The starting design is a nanobody set against a largely helical surface of a DUF2383 domain-containing protein from Sphingobacteriaceae.

Target sequence: MNAHQEAEFLFLRKWCVAVIDAIYSHNTTHTELINLRKQAFEEETKAKYLEQATPGTYLKGLRQAYNEINAIALNAPDQLLKELNNTLFTEFGKDLSTCSSDMSSGVEQIINRGKIINDEEFGLIEQKVSDISQIDANSSKIQTLNKLLATYYLLNRE

Starting design: QVQLVESGGGLVQAGGSLRLSCAASGYTSSIQEMGWYRQAPGKERELVAGISLFFGLTYYADSVKGRFTISRDNAKNTVYLQMNSLKPEDTAVYYCAASLGWFSLEFYWGQGTQVTVSS

Residues are numbered sequentially along each chain, not by an antibody scheme. All structures and outcomes here are computed predictions, and real binding may differ.

In the binder's CDR3, Trp102 lies against the target's Ala40 and Ala65, Phe103 reaches Ile20, Phe41 and Ile69, and Leu105 meets Tyr24, His30 and Gln134. From CDR2, Phe54 and Phe55 sit around the target's Gly61, while Leu57 and Tyr59 follow the stretch from its Leu36 to Thr45. Glu33 in CDR1 forms a salt bridge with the target's Arg37.

The first design pairs F55H with S104F, and what the pair does, basically, is cut predicted binding sharply. Phe55 had rested against the target's Tyr49, Tyr58, Gly61 and Leu62, and Ser104 had hydrogen-bonded to its Arg37 and Ser130. The variant cannot be placed reliably, so the polarity of histidine and the bulk of phenylalanine are only suspects. The starting design remains the incumbent.

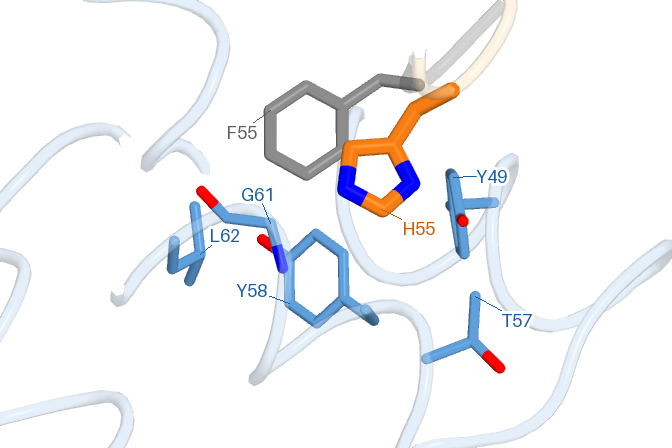
F55H overlaid on the earlier pose, with the old side chain gray, the new one orange, and target residues including Tyr49, Tyr58 and Leu62 blue. Each close-up shows one of several predicted models, with close polar atoms joined by dashes; only those that persist from model to model count as bonds in the text.

Probably, F55S with G101E leaves the binder holding less tightly, going by the prediction. Serine removes the ring that met the target's Tyr49 and Tyr58, and glutamate adds bulk and charge where Gly101 grazed its Arg37 and Glu68. No dependable pose emerges to explain the loss, and both edits are dropped.

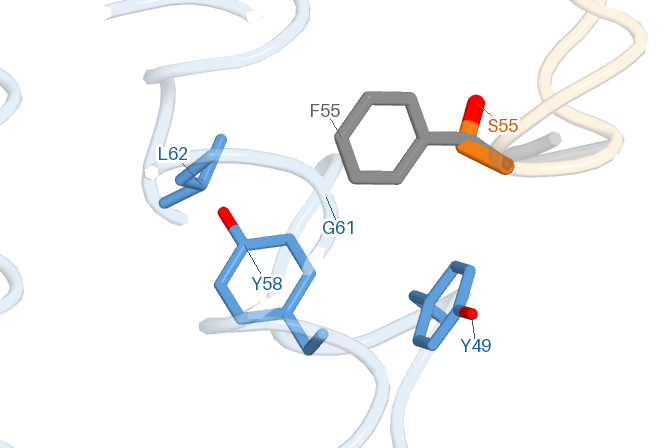
F55S overlaid on the earlier pose, beside the target's Tyr49, Tyr58, Gly61 and Leu62.

The mutant with F55I and S104P looks like a long step backward in predicted binding. Isoleucine is hydrophobic but lacks the flat face of Phe55, while proline removes the Ser104 hydroxyl and constrains CDR3. Either could matter, but the placement is again uncertain, and neither is kept.

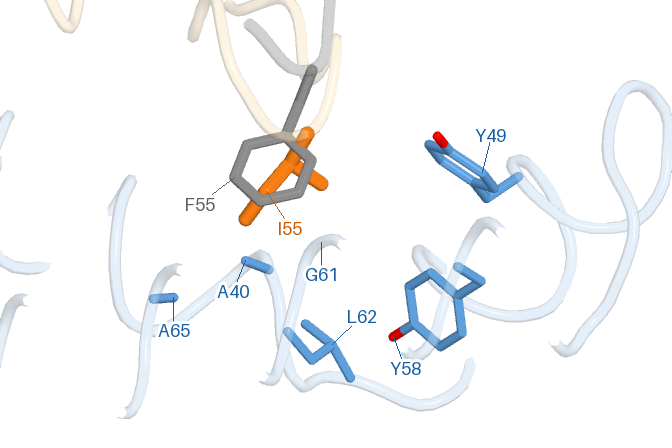
F55I among target residues including Tyr49, Tyr58 and Leu62.

What F54W does is leave predicted binding about as it was. Tryptophan touches the target's Lys60 and Gly61 just as phenylalanine did, so the larger ring seems to find nothing new. The Leu105 backbone loses its hydrogen bond to the target's Gln134, and the incumbent stays.

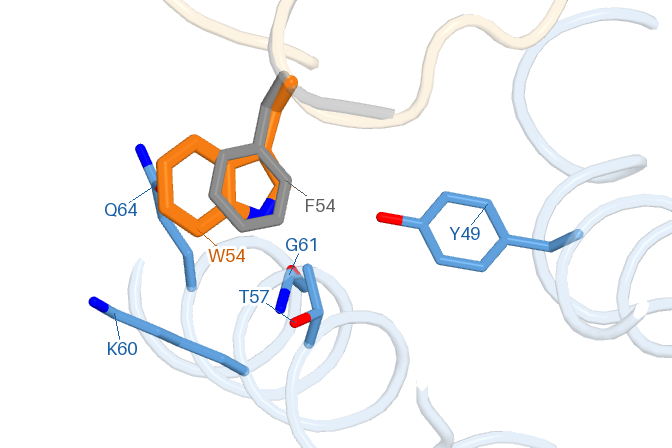
F54W near the target's Tyr49, Thr57, Lys60, Gly61 and Gln64.

Together, E33D and S52L are expected to leave the binder binding more tightly. The shorter Asp33 keeps the salt bridge to the target's Arg37, and Leu52 reaches its Leu36 and Arg37 where serine had no lasting contact. The binder's Leu57 and Tyr59 also pick up the target's Gln39 and Glu32, respectively. Added nonpolar contact beside the salt bridge is a plausible reason, though neither edit is tested alone. This design becomes the incumbent.

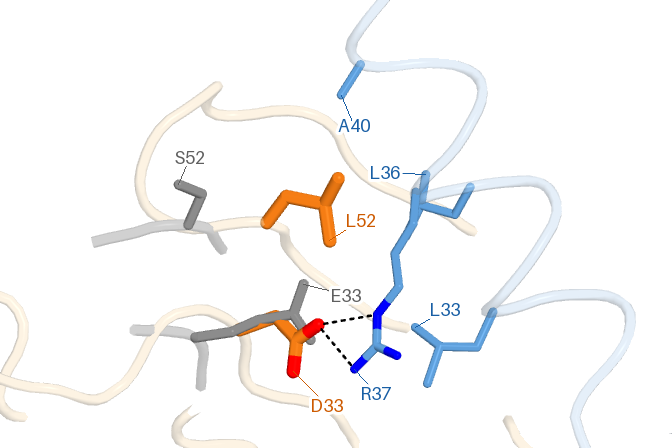
E33D and S52L with the target's Leu33, Leu36, Arg37 and Ala40.

Honestly, the mutant with F54G and Y59G looks like a major setback in the model. Phe54 had covered the target's Tyr49 and Gly61, and Tyr59 its Glu32 and Leu36. The glycines retain almost none of that, and Leu52 loses its contacts too. Stripping both rings probably costs buried surface and may loosen CDR2, so both are retained.

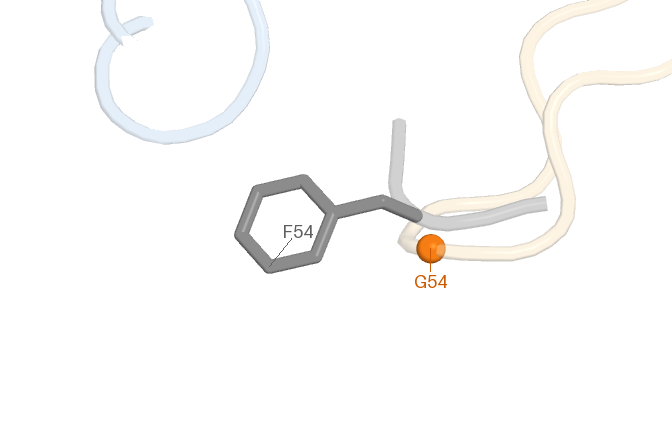
F54G, with the old binder overlaid on the new pose and no target residue near enough to draw.

What L105W does, basically, is give predicted binding a large boost. In the incumbent, leucine reached only the target's Tyr24 and His30. Tryptophan hydrogen-bonds to the target's Tyr24 and Gln134 and lies against His30, Leu33, Ile34, Arg37 and Gln134. The broad indole, with its polar NH, seems to suit a partly polar site that leucine underfilled. The new incumbent carries E33D, S52L and L105W.

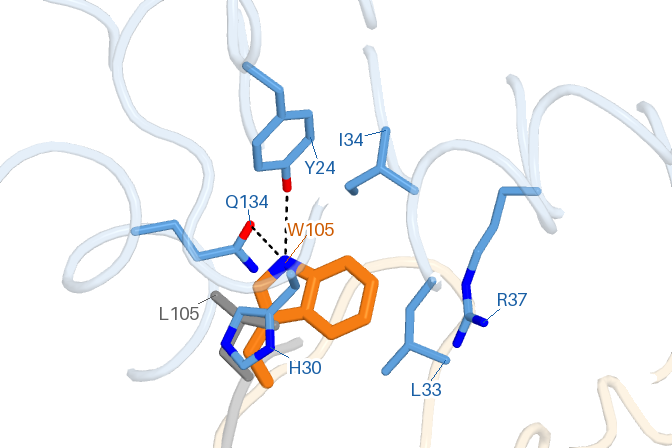
L105W, with the old binder overlaid on the new pose, among the target's Tyr24, His30, Leu33, Ile34, Arg37 and Gln134.

F103N probably leaves the binder far more weakly bound, as modelled. Phe103 had nestled among the target's Ile20, Tyr24, Arg37, Ala65, Ile69 and Ile72, with backbone hydrogen bonds to Glu68 and Gln134. Asparagine keeps only the contact with Ile72. A small polar amide appears to be a poor filling for this mostly hydrophobic pocket, and the edit is dropped.

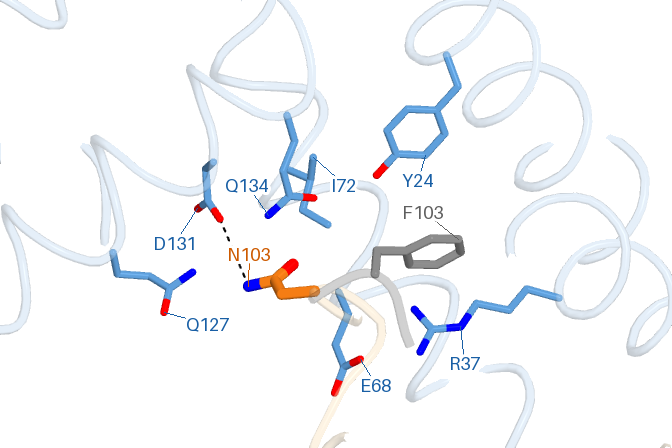
F103N with target residues including Tyr24, Arg37, Glu68 and Ile72.

The mutant with W102Y and E106D looks like a wash in predicted binding. Tyr102 keeps the backbone hydrogen bonds to the target's Arg37 and Glu68 and adds one to the Arg37 backbone, but gives up packing against Ala40, Gln64 and Glu68. Asp106 trades contact with the target's Ser130 for a hydrogen bond to Ser133. Gains and losses may cancel, and the incumbent stands.

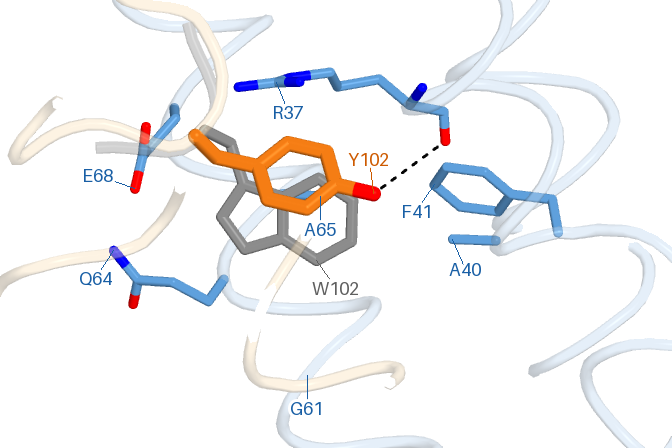
W102Y with target residues including Arg37, Ala40, Ala65 and Glu68.

What L57P and W102Y do together is greatly reduce predicted binding. Leu57 had spanned the target's Leu36, Gln39, Ala40 and Thr45, and Trp102 also touched Ala40. The variant has no trustworthy pose to compare. Since Tyr102 was tolerated in the previous design, suspicion falls on the proline or on the combination, and neither edit is kept.

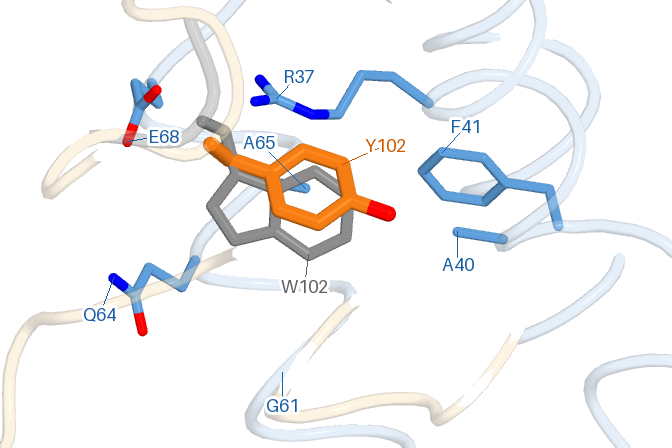
W102Y beside target residues including Arg37, Phe41, Gln64 and Glu68.

Probably, Y59K leaves the binder with a weaker hold, according to the model. Lysine keeps the tyrosine's contacts with the target's Glu32 and Leu36 and adds a salt bridge to Glu32, so the contacts do not explain the loss. Perhaps a flexible charged chain is worth less here than a rigid ring. Tyr59 stays.

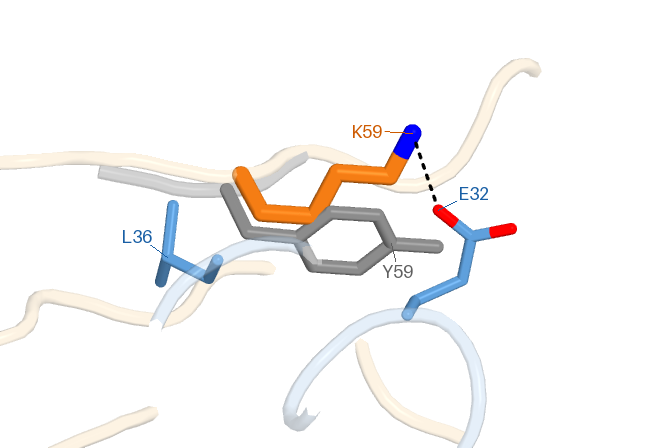
Y59K next to the target's Glu32 and Leu36.

Honestly, the E106D mutant looks no better or worse in the prediction. Glutamate had leaned on the target's Ser130, which the shorter aspartate only brushes. That contact seems to contribute little, and the incumbent is unchanged.

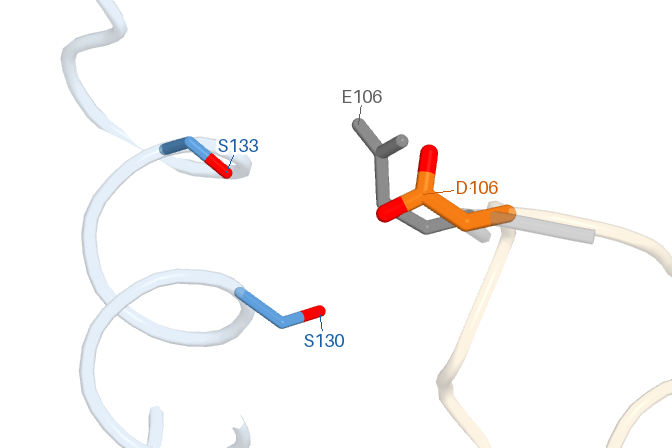
E106D near the target's Ser130 and Ser133.

The effect of F103Q with W105V is a steep fall in predicted binding. Gln103 still meets the target's Ala65 and Ile69 but loses Ile20, Arg37 and Ile72, while Val105 falls short of its Leu33, Ile34 and Arg37. Both losses fit the earlier preference for large rings at these positions, though their shares cannot be separated. The design is set aside.

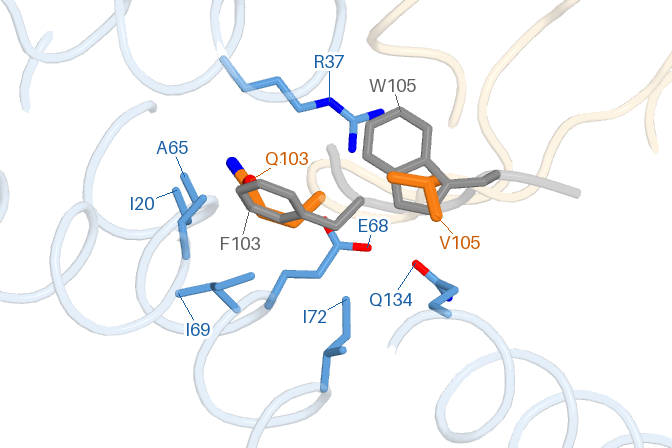
F103Q and W105V with target residues including Ile20, Arg37, Ile69 and Gln134.

On its own, L57P is expected to leave the binder binding about as tightly. Proline keeps the target's Gln39 and Thr45 and lets go of Leu36 and Ala40. In possible compensation, Leu52 picks up the target's Leu36, and Trp102 hydrogen-bonds to the backbone of its Gly61. The edit is not adopted, but it suggests that the earlier loss with W102Y arose from the combination.

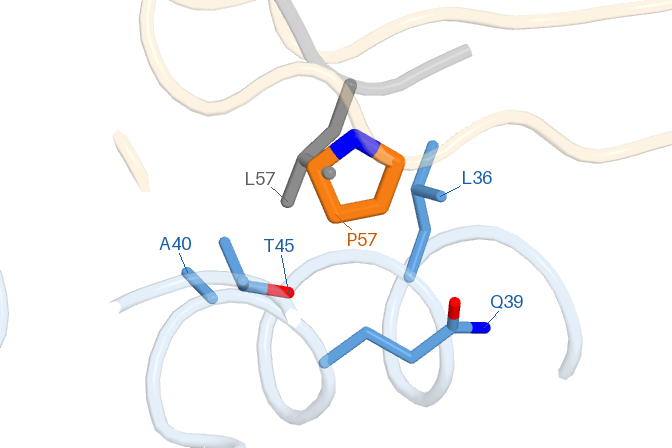
L57P against the target's Leu36, Gln39, Ala40 and Thr45.

The mutant combining L57P and E106D also looks like a wash in the model. Pro57 again touches the target's Gln39 and Thr45, and Asp106 makes no persistent contact. These individually neutral edits remain neutral together, so the incumbent holds.

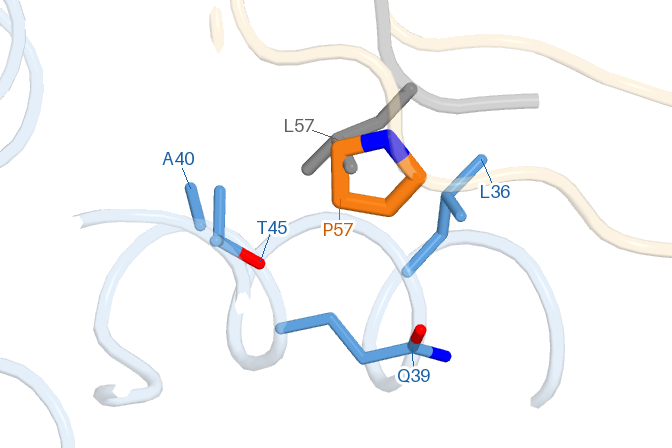
L57P with the target's Leu36, Gln39, Ala40 and Thr45 around it.

What T58Y does, basically, is lower predicted binding by a wide margin. Threonine and tyrosine alike only skim the target's Leu36, so local contacts offer no explanation. Farther off, Phe103 loses its backbone hydrogen bond to the target's Glu68, and Phe107 shifts from the target's His30 to Leu33, hinting at an indirect effect. Thr58 is kept.

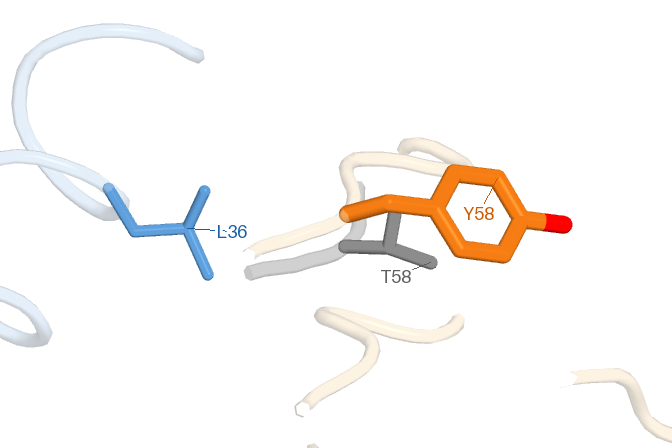
T58Y beside the target's Leu36.

Probably, W105L with F107L leaves the binder far less tightly bound, as computed. Leu105 keeps the target's Tyr24 and His30 but loses the tryptophan's reach to Leu33, Ile34 and Arg37. Leu107 still meets the target's His30 and adds Leu33. The reversion at 105 is the likelier cause, given the earlier single edit there, but F107L is not tested alone. Neither is carried forward.

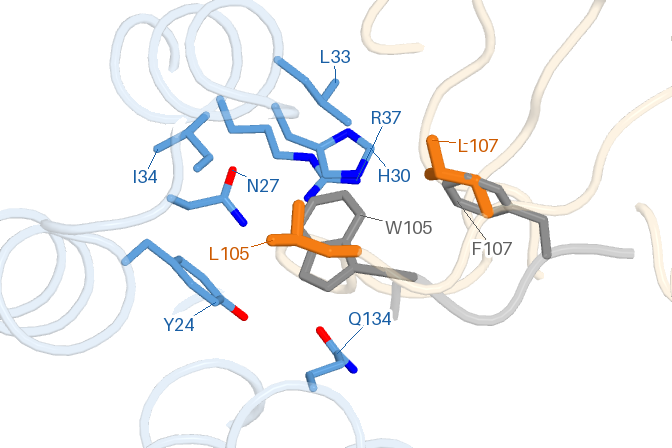
W105L and F107L among target residues including Tyr24, His30, Leu33 and Ile34.

The mutant with D33F and L57F looks like a large step backward in predicted binding. Phe33 still touches the target's Arg37 but cannot form the salt bridge. Phe57 keeps the target's Ala40 while leaving Leu36, Gln39 and Thr45 for Tyr49 and Tyr58, and Trp102 loses packing against the target's Gln64 and Glu68. The missing charge, the added bulk or both may be responsible, and the incumbent stays.

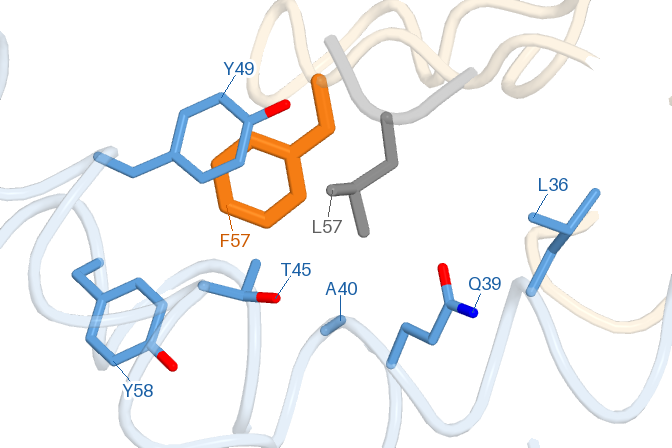
L57F with the target's Leu36, Gln39, Ala40, Thr45, Tyr49 and Tyr58.

The best design overall carries E33D, S52L and L105W. It is predicted to bind far better than the starting design, and its interface is modelled with confidence.

Final design: QVQLVESGGGLVQAGGSLRLSCAASGYTSSIQDMGWYRQAPGKERELVAGILLFFGLTYYADSVKGRFTISRDNAKNTVYLQMNSLKPEDTAVYYCAASLGWFSWEFYWGQGTQVTVSS

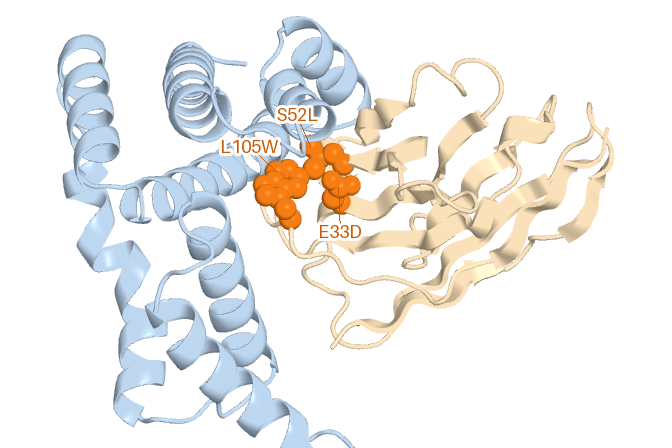
The whole final complex, with the target pale blue, the binder pale orange, and the E33D, S52L and L105W side chains as orange spheres.

The predictions favor, above all, large aromatic side chains in CDR3. Phe103 fills the hydrophobic pocket formed by the target's Ile20, Ala65, Ile69 and Ile72, and Trp105 combines broad contact over its His30, Leu33 and Ile34 with hydrogen bonds to Tyr24 and Gln134. Both also touch the target's Arg37, as do the binder's Trp102, Asp33 and Leu52. Around that arginine, the favored arrangement is a short acid at binder position 33 together with a hydrophobic side chain at 52.

In CDR2, the predictions favor keeping Thr58 and the ring of Tyr59, and also the rings at 54 and 55, although losses at those two come only from paired edits. Tryptophan at 54, proline at 57 and aspartate at 106 are tolerated without gain. The changes to avoid are smaller polar side chains at 103, smaller aliphatic ones at 105, tyrosine at 58, lysine at 59 despite its salt bridge, and proline at 57 combined with tyrosine at 102. Gly101 and Ser104 are safest left alone, since every design that altered them lost predicted binding, though each also replaced Phe55.